# Redesigning a minibinder against the nitroimidazole reductase NimA

## The starting design

The target is the nitroimidazole reductase NimA from Intrasporangiaceae, a member of the pyridoxamine 5'-phosphate oxidase superfamily, and the binder is a miniprotein of 89 residues.

Target sequence: MERIQPLSTEECLQLLSTSSVGRIAVTRDALPIILPVNYALDGGSVLIRTTDGAILRAARAGGAVVAFEVDNLDESTMTGWSVLITGTLREVTAVSAVLRAEQLPLAPWAGGDRRHFVRITPGILSGRRVLAEEVVASQHASH

Starting binder sequence: MSKLEREAKKAAEELTEEYAEKYNEAVKKNIPGVKGGAMAVSAFPTVFGNIIYFIDPWVILKNGEKEYAETIEKTTVEEAKEALEEAVQ

Structure prediction before any mutation:
């Protein structure tokens, strides 16, 4: 039996800072779309550099609600962690904010020439750690 | 929902109601070729326990479609109100 432990907000932010790839879920015409994205944390918000039309359309719709997920799971042991953010997505358009976003370590997803930045402001942040249940003391007495 | 969050959302709704027509009038005065404008103020409780007030303005094109302008973010009701006063000039 695996043991699931909830993570605190601080633990979630620490784990998010150790990774650079996540998945954004956007809704368009009632259809969910999940896309891998390179991200960075900026003051607790998620900053994404993208040229994707579905992401940009959602970011330009006056604060669309999105989900964003990062994990590190070991499929052979079924252990690891995951962090989920529910928040609002908006495009970063102010010149000073774009210049700050360009200082972050964000890899170009497609390597094109023009770039857009979008930000997820977190409203709900939740995380879990999945541990293998330790049964050694109760089940694996030495022979 | 906390009392602080309820009060913030009510304040955002009141700002939206107070400034909606003023913003429409300012858009019609200052931007040629549009039917008008609108905006919404929302209070967004962040996971950090603070409230962000988002002001999301848009223009209404002659075909009836919306075109969103840059979002304004403020951390207090008073700052949000100051931004709205500027936007309706």
């Amino acid at each position: 039996m695996e043991r699931i432990q909830p993570l605190s907000t601080e633990e979630c932010l620490q784990l998010l800072s150790t990774s650079s790839v996540g998945r954004i879920a956007v809704t368009r015409d009632a259809l969910p779309i999940i896309l891998p994205v390179n991200y960075a944390l900026d003051g607790g918000s998620v900053l994404i550099r993208t040229t994707d039309g579905a992401i940009l359309r959602a970011a330009r719709a006056g604060g669309a609600v999105v989900a964003f997920e990062v994990d590190n799971l070991d499929e052979s042991t079924m252990t690891g962690w995951s962090v989920l953010i529910t928040g609002t997505l908006r495009e970063v358009t102010a010149v000073s904010a774009v210049l700050r976003a360009e200082q972050l370590p964000l890899a170009p997803w497609a390597g094109g020439d023009r770039r857009h930045f979008v930000r997820i402001t977190p409203g709900i942040l939740s995380g879990r750690r999945v541990l293998a249940e330790e049964v050694v003391a109760s089940q694996h007495a030495s022979h | 929902m906390s009392k602080l969050e309820r009060e913030a959302k009510k304040a955002a709704e009141e700002l939206t109601e107070e400034y909606a027509e003023k913003y429409n009038e300012a858009v019609k005065k200052n931007i040629p070729g549009v039917k008008g404008g609108a905006m919404a103020v929302s209070a967004f409780p962040t996971v950090f326990g603070n409230i962000i007030y988002f002001i999301d303005p848009w223009v209404i094109l002659k075909n009836g479609e919306k075109e969103y302008a840059e979002t304004i973010e403020k951390t207090t009701v008073e700052e949000a109100k100051e931004a709205l006063e500027e936007a309706v000039q």

All structures and binding effects here are computed rather than measured, and they may be mistaken.

The binder meets the target through three strands and neighbouring loops. On its first strand, F44 lies against target G87, T88, T121, P122 and G123. In the loop that follows, V47 forms a backbone hydrogen bond with target P122 and touches L125, while F48 rests on target L13, G44 and P122.

On the binder's second strand, F54 packs against target R90, and D56 forms a salt bridge with the same arginine while touching G62. Further along, binder Y68 covers target A61 and G62, E70 hydrogen-bonds to the backbone of target A94, and T71 leans on R90.

Each round makes one or more swaps in the reference, meaning the best design so far.

## Round 1: A40K and V47A

If A40K and V47A are engineered into this binder, the target is predicted to find it a much tighter partner. Position 40, on the binder's first strand, makes no lasting target contact as either alanine or lysine. At position 47, alanine keeps the valine's contacts with target P122 and L125, and adds a backbone hydrogen bond to G123 and packing against I124. Next door, binder F48 now also reaches target T9 and L125.

Removing the valine's methyl branches plausibly lets the loop settle closer to the target strand, although neither swap is tested alone and the credit cannot be divided. Both are carried forward in the new reference.

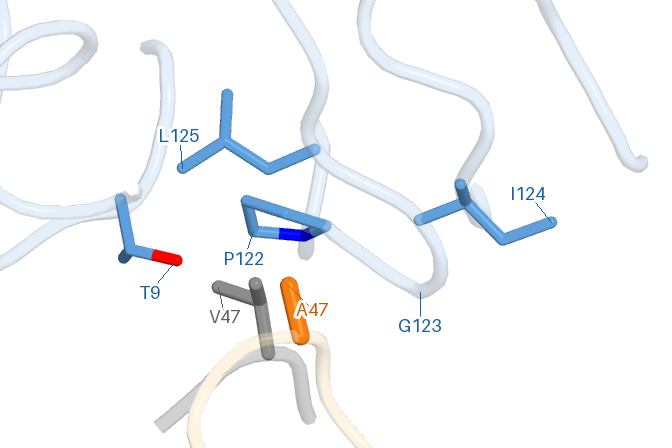
V47A beside target T9, P122, G123, I124 and L125, with the old side chain in gray, the new one in orange and the target's residues in blue. Only one of the repeated predictions is pictured each time, with dashes for its possible hydrogen bonds; a bond that most other predictions lack is treated as absent in the text.

## Round 2: F44L

With F44L, the binder's predicted hold on the target loosens sharply. The phenylalanine spans target G87, T88, T121, P122 and G123, whereas the leucine variant cannot be placed on the target with confidence. Glycines have no side chain and leave backbone exposed, so a flat ring probably covers this patch better than a branched aliphatic group. The reference keeps F44.

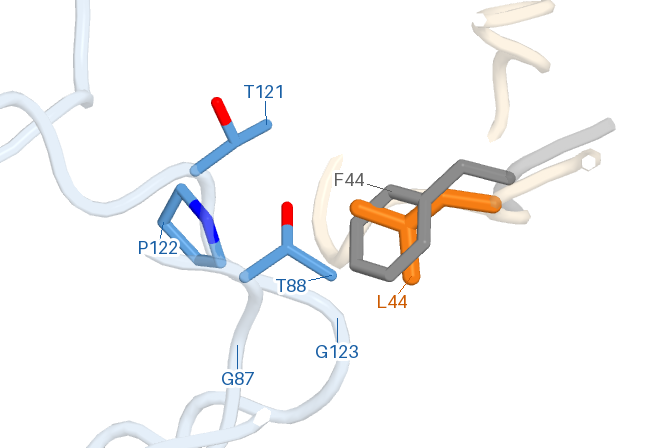
F44L with target G87, T88, T121, P122 and G123.

## Round 3: A47L

Predicted binding strength for the A47L variant is far lower than for the reference. Alanine sits close enough to bond with the backbone of target P122 and G123, but with leucine no reliable arrangement emerges. The larger side chain may obstruct that close approach, so A47 stays.

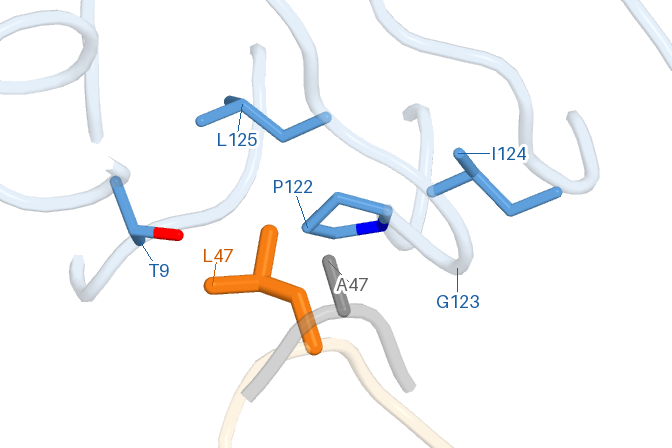
A47L with target T9 and P122 through L125.

## Round 4: A87L

Following A87L, the modelled complex shows essentially unchanged binding. This position lies in the binder's second helix, where neither residue has a steady contact with the target. Both alanine and leucine suit a helix, and the swap is not retained.

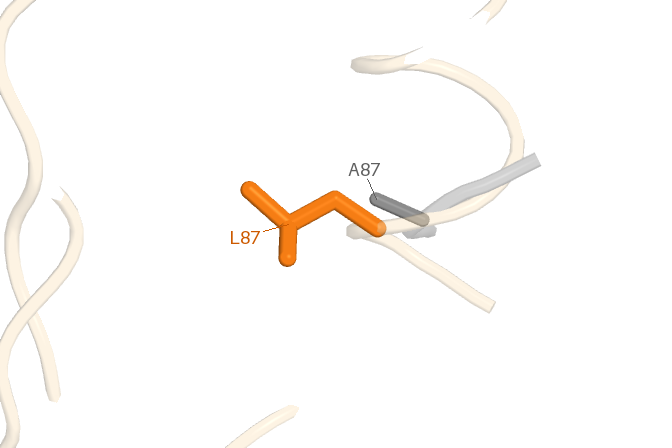
A87L, with no target residue near enough to be drawn.

## Round 5: F54L

The F54L variant gives a large loss in predicted affinity. In the reference, binder F54 packs against target T88, R90 and T121; with leucine, the binder's placement becomes uncertain. An aromatic face can lie along an arginine side chain and cover the neighbouring threonines, which leucine presumably does less well. F54 remains.

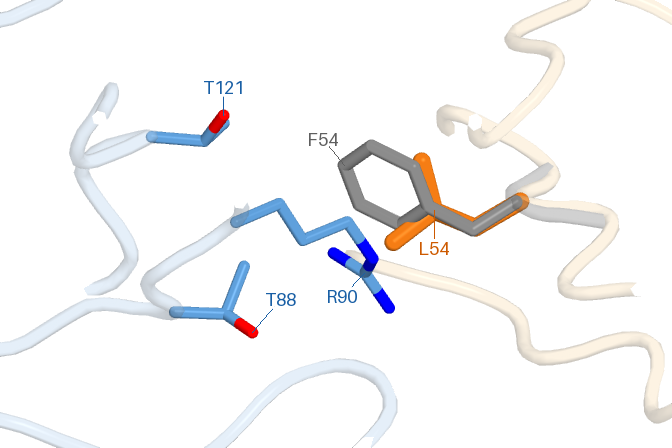
F54L, laid onto the earlier design's pose, with target T88, R90 and T121.

## Round 6: F44Q

If F44Q is built into the binder, the target is expected to find it a far looser partner. No dependable model of the complex remains once the ring over target G87, P122 and G123 is gone. Glutamine offers a flexible, polar amide where the surface seems to call for broad nonpolar cover. The swap is dropped.

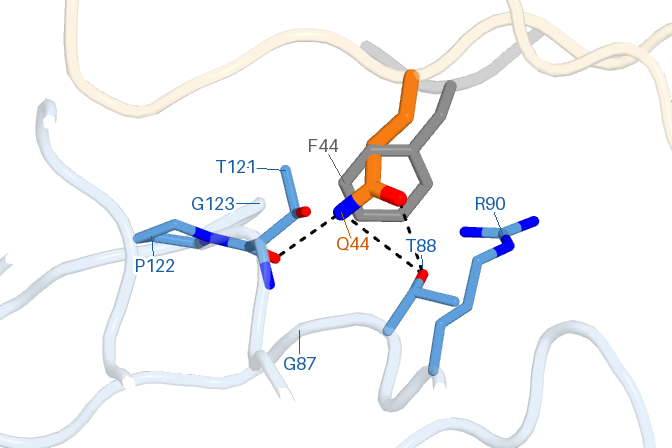
F44Q with target G87, T88, R90, T121, P122 and G123.

## Round 7: D56E

With D56E, the computed hold on the target weakens greatly. Yet glutamate, like aspartate, touches target G62 and forms the salt bridge with R90, so the contacts do not explain the loss. The extra methylene may make the same pairing more strained or harder to hold still. The reference keeps D56.

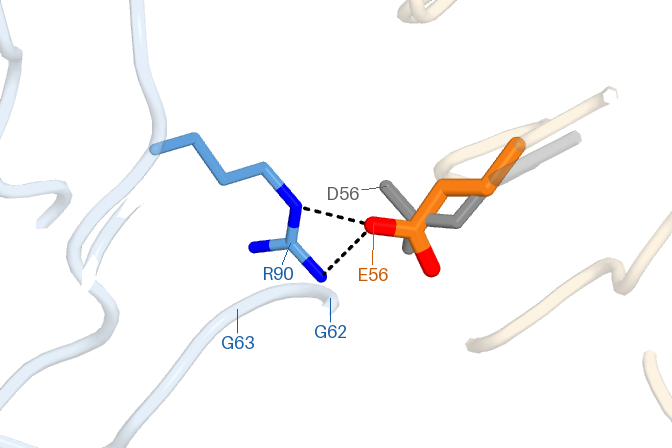
D56E with target G62, G63 and R90.

## Round 8: A47H

Binding for the A47H variant is predicted to be much weaker than for the reference. Histidine preserves the backbone bonds to target P122 and G123 and the packing on I124 and L125. It also touches T9 and adds hydrogen bonds to that residue and to the backbone of L125.

However, position 47 stops packing on target P122, and binder F48 loses both P122 and L125. The bulky ring appears to gain polar contacts at the expense of the loop's nonpolar fit. A47 is retained.

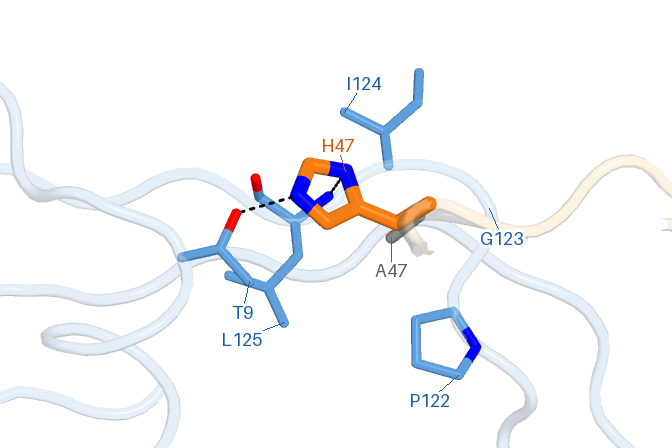
A47H with target T9, P122, G123, I124 and L125.

## Round 9: F48Q and D56A

Following F48Q and D56A, the complex shows severely impaired binding in the prediction. Binder F48 ordinarily lies against target T9, L13, G44, P122 and L125, while D56 pairs with R90. The double variant, stripped of both a hydrophobic ring and a negative charge, has no trustworthy placement. Either swap could be responsible, and neither is kept.

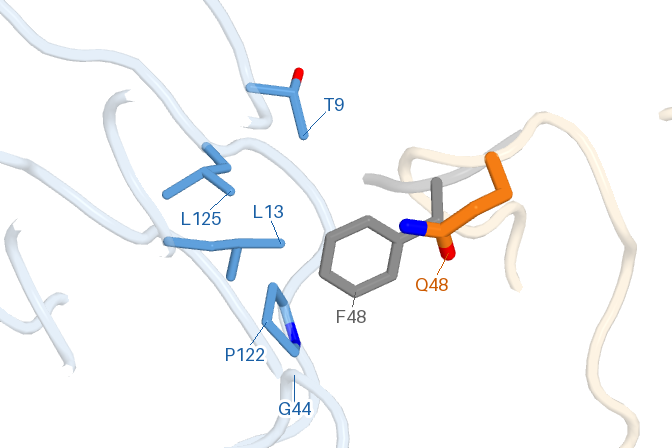
F48Q, laid onto the earlier design's pose, with target T9, L13, G44, P122 and L125.

## Round 10: I52L

The I52L variant is about level with the reference in predicted affinity. On the binder's second strand, isoleucine only grazes target T121, and leucine does the same. So marginal a contact probably cannot distinguish two nonpolar side chains of equal size. The reference is unchanged.

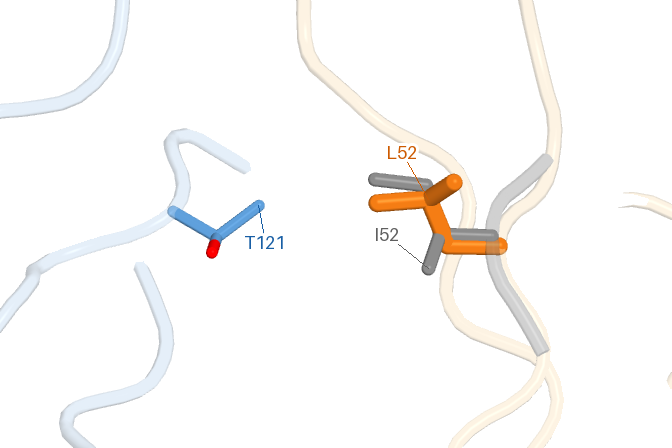
I52L with target T121.

## Round 11: D56S

If D56S is introduced, the target is predicted to find the binder a much weaker partner. Aspartate touches target G62 and pairs with R90; serine cannot form a salt bridge, and its variant finds no convincing position on the target. Together with D56E, this suggests that the site needs both the charge and the particular reach of aspartate. D56 stays.

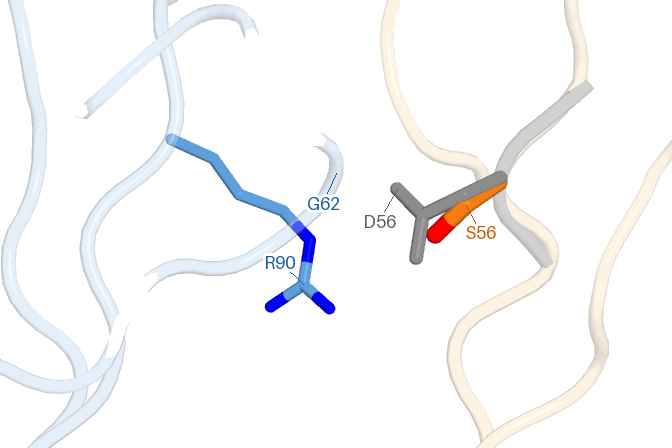
D56S, laid onto the earlier design's pose, with target G62 and R90.

## Round 12: F44M

With F44M, the modelled grip on the target slackens markedly. Methionine is hydrophobic and nearly as large as phenylalanine, yet it leaves the binder's position unresolved. The patch around target G87, P122 and G123 seems to need a rigid, flat partner as well as a nonpolar one. The swap is set aside.

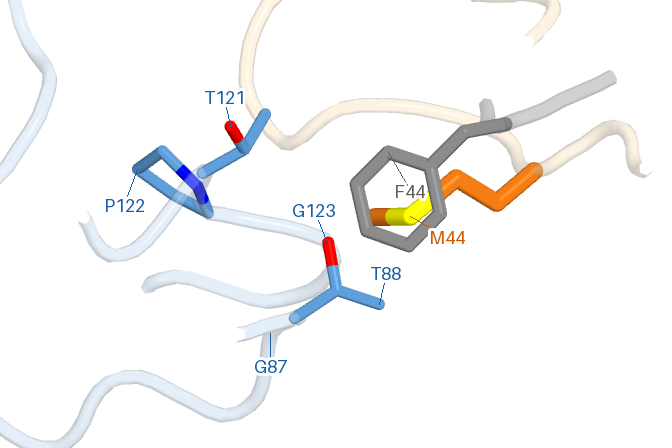
F44M with target G87, T88, T121, P122 and G123.

## Round 13: A47L and F54I

Expected binding strength for the variant carrying A47L and F54I falls far below that of the reference. The swaps add bulk beside target P122 and G123 and remove the ring from T88, R90 and T121, and no credible complex results. Because A47L alone already has this effect, the round says little about isoleucine at position 54. Both swaps are discarded.

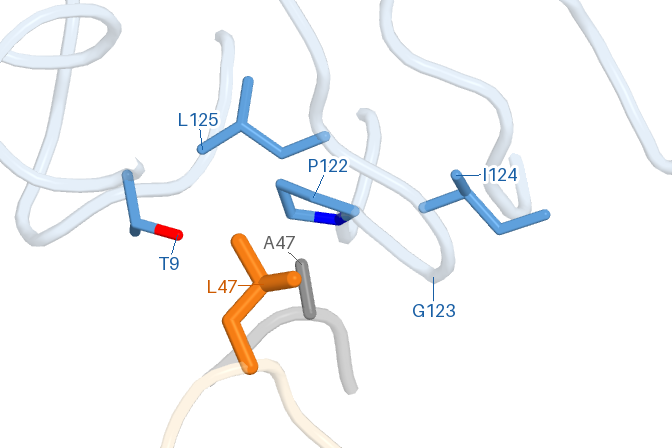
A47L, laid onto the earlier design's pose, with target T9 and P122 through L125.

## Round 14: A47D

Following A47D, computed binding is heavily impaired. Alanine's methyl group nestles among target P122, I124 and L125, whereas the aspartate variant cannot be positioned reliably. A carboxylate here would probably have to shed water without finding a positive partner. The reference keeps A47.

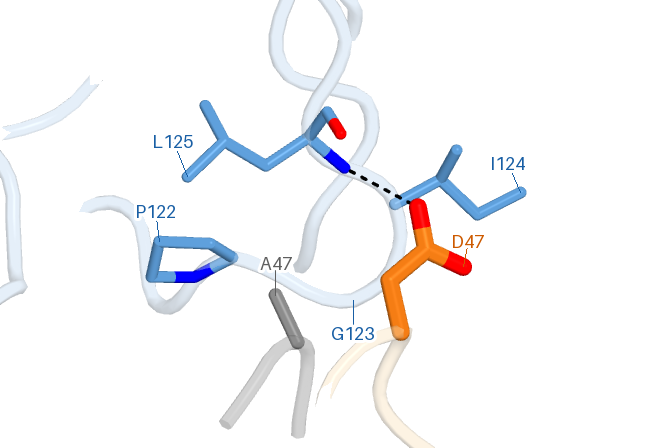
A47D with target P122, G123, I124 and L125.

## Round 15: A69R

The A69R variant brings a gain in predicted affinity. Position 69 lies in a binder loop between Y68 and E70, which both meet the target, but neither alanine nor arginine makes a persistent contact itself. The contacts therefore leave the gain unexplained, though an indirect effect on the loop or on overall charge is possible. A69R is carried forward into the new reference.

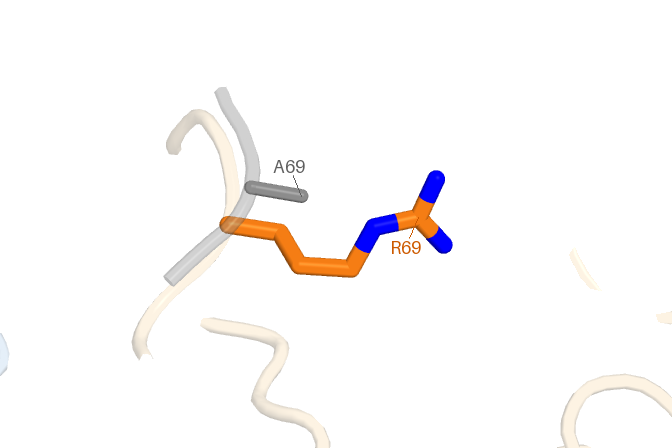
A69R, with no target residue close enough to be shown.

## Round 16: F44S

If F44S is engineered into the binder, the target is expected to find it a far looser partner. Serine is too small to replace the ring's contacts with target G87, T88, T121, P122 and G123, and the variant has no well-defined placement. As with leucine, glutamine and methionine, losing the aromatic face is the likely cause. F44 remains.

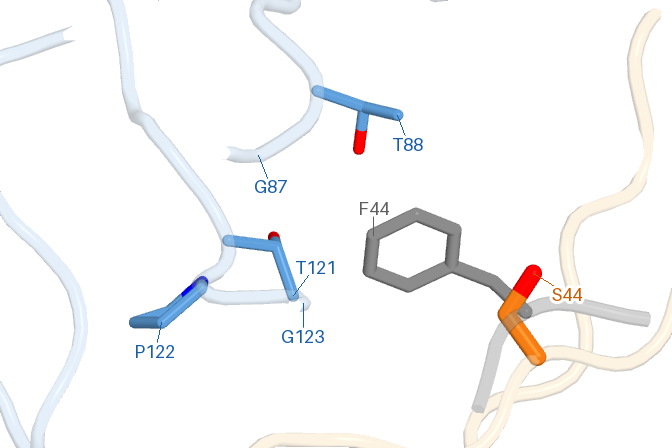
F44S with target G87, T88, T121, P122 and G123.

## The final design

The best design carries A40K, V47A and A69R. Its interface is modelled with confidence, and it is predicted to bind far better than the starting design.

Final binder sequence: MSKLEREAKKAAEELTEEYAEKYNEAVKKNIPGVKGGAMKVSAFPTAFGNIIYFIDPWVILKNGEKEYRETIEKTTVEEAKEALEEAVQ

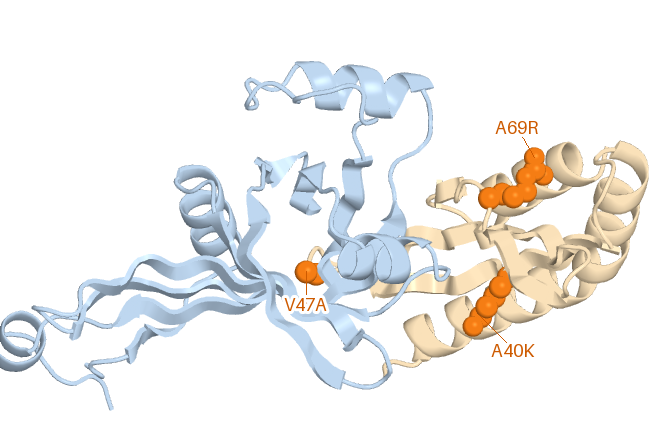
The whole final complex, with the target in pale blue, the binder in pale orange and the side chains that differ from the start as orange spheres.

## What this target wants from a binder

The predictions favor phenylalanine at binder position 44, over the target's G87, P122 and G123, and at position 54, against T88, R90 and T121. Binder F48 covers the hydrophobic patch around target L13, P122 and L125, although it is never swapped alone. Binder Y68, E70 and T71 extend the interface to target R60 through G62, A94 and R90, but their importance is untested.

At binder position 47, the predictions favor a small nonpolar residue, alanine, which appears to let the backbone bond with target P122 and G123. At position 56 they favor aspartate, paired with target R90. Arginine at 69 is preferred to alanine for reasons that remain unclear, while positions 52 and 87 tolerate leucine without benefit.

The swaps to avoid, on these predictions, are those that remove the ring at 44 or 54, add bulk or negative charge at 47, or lengthen or neutralize the acid at 56.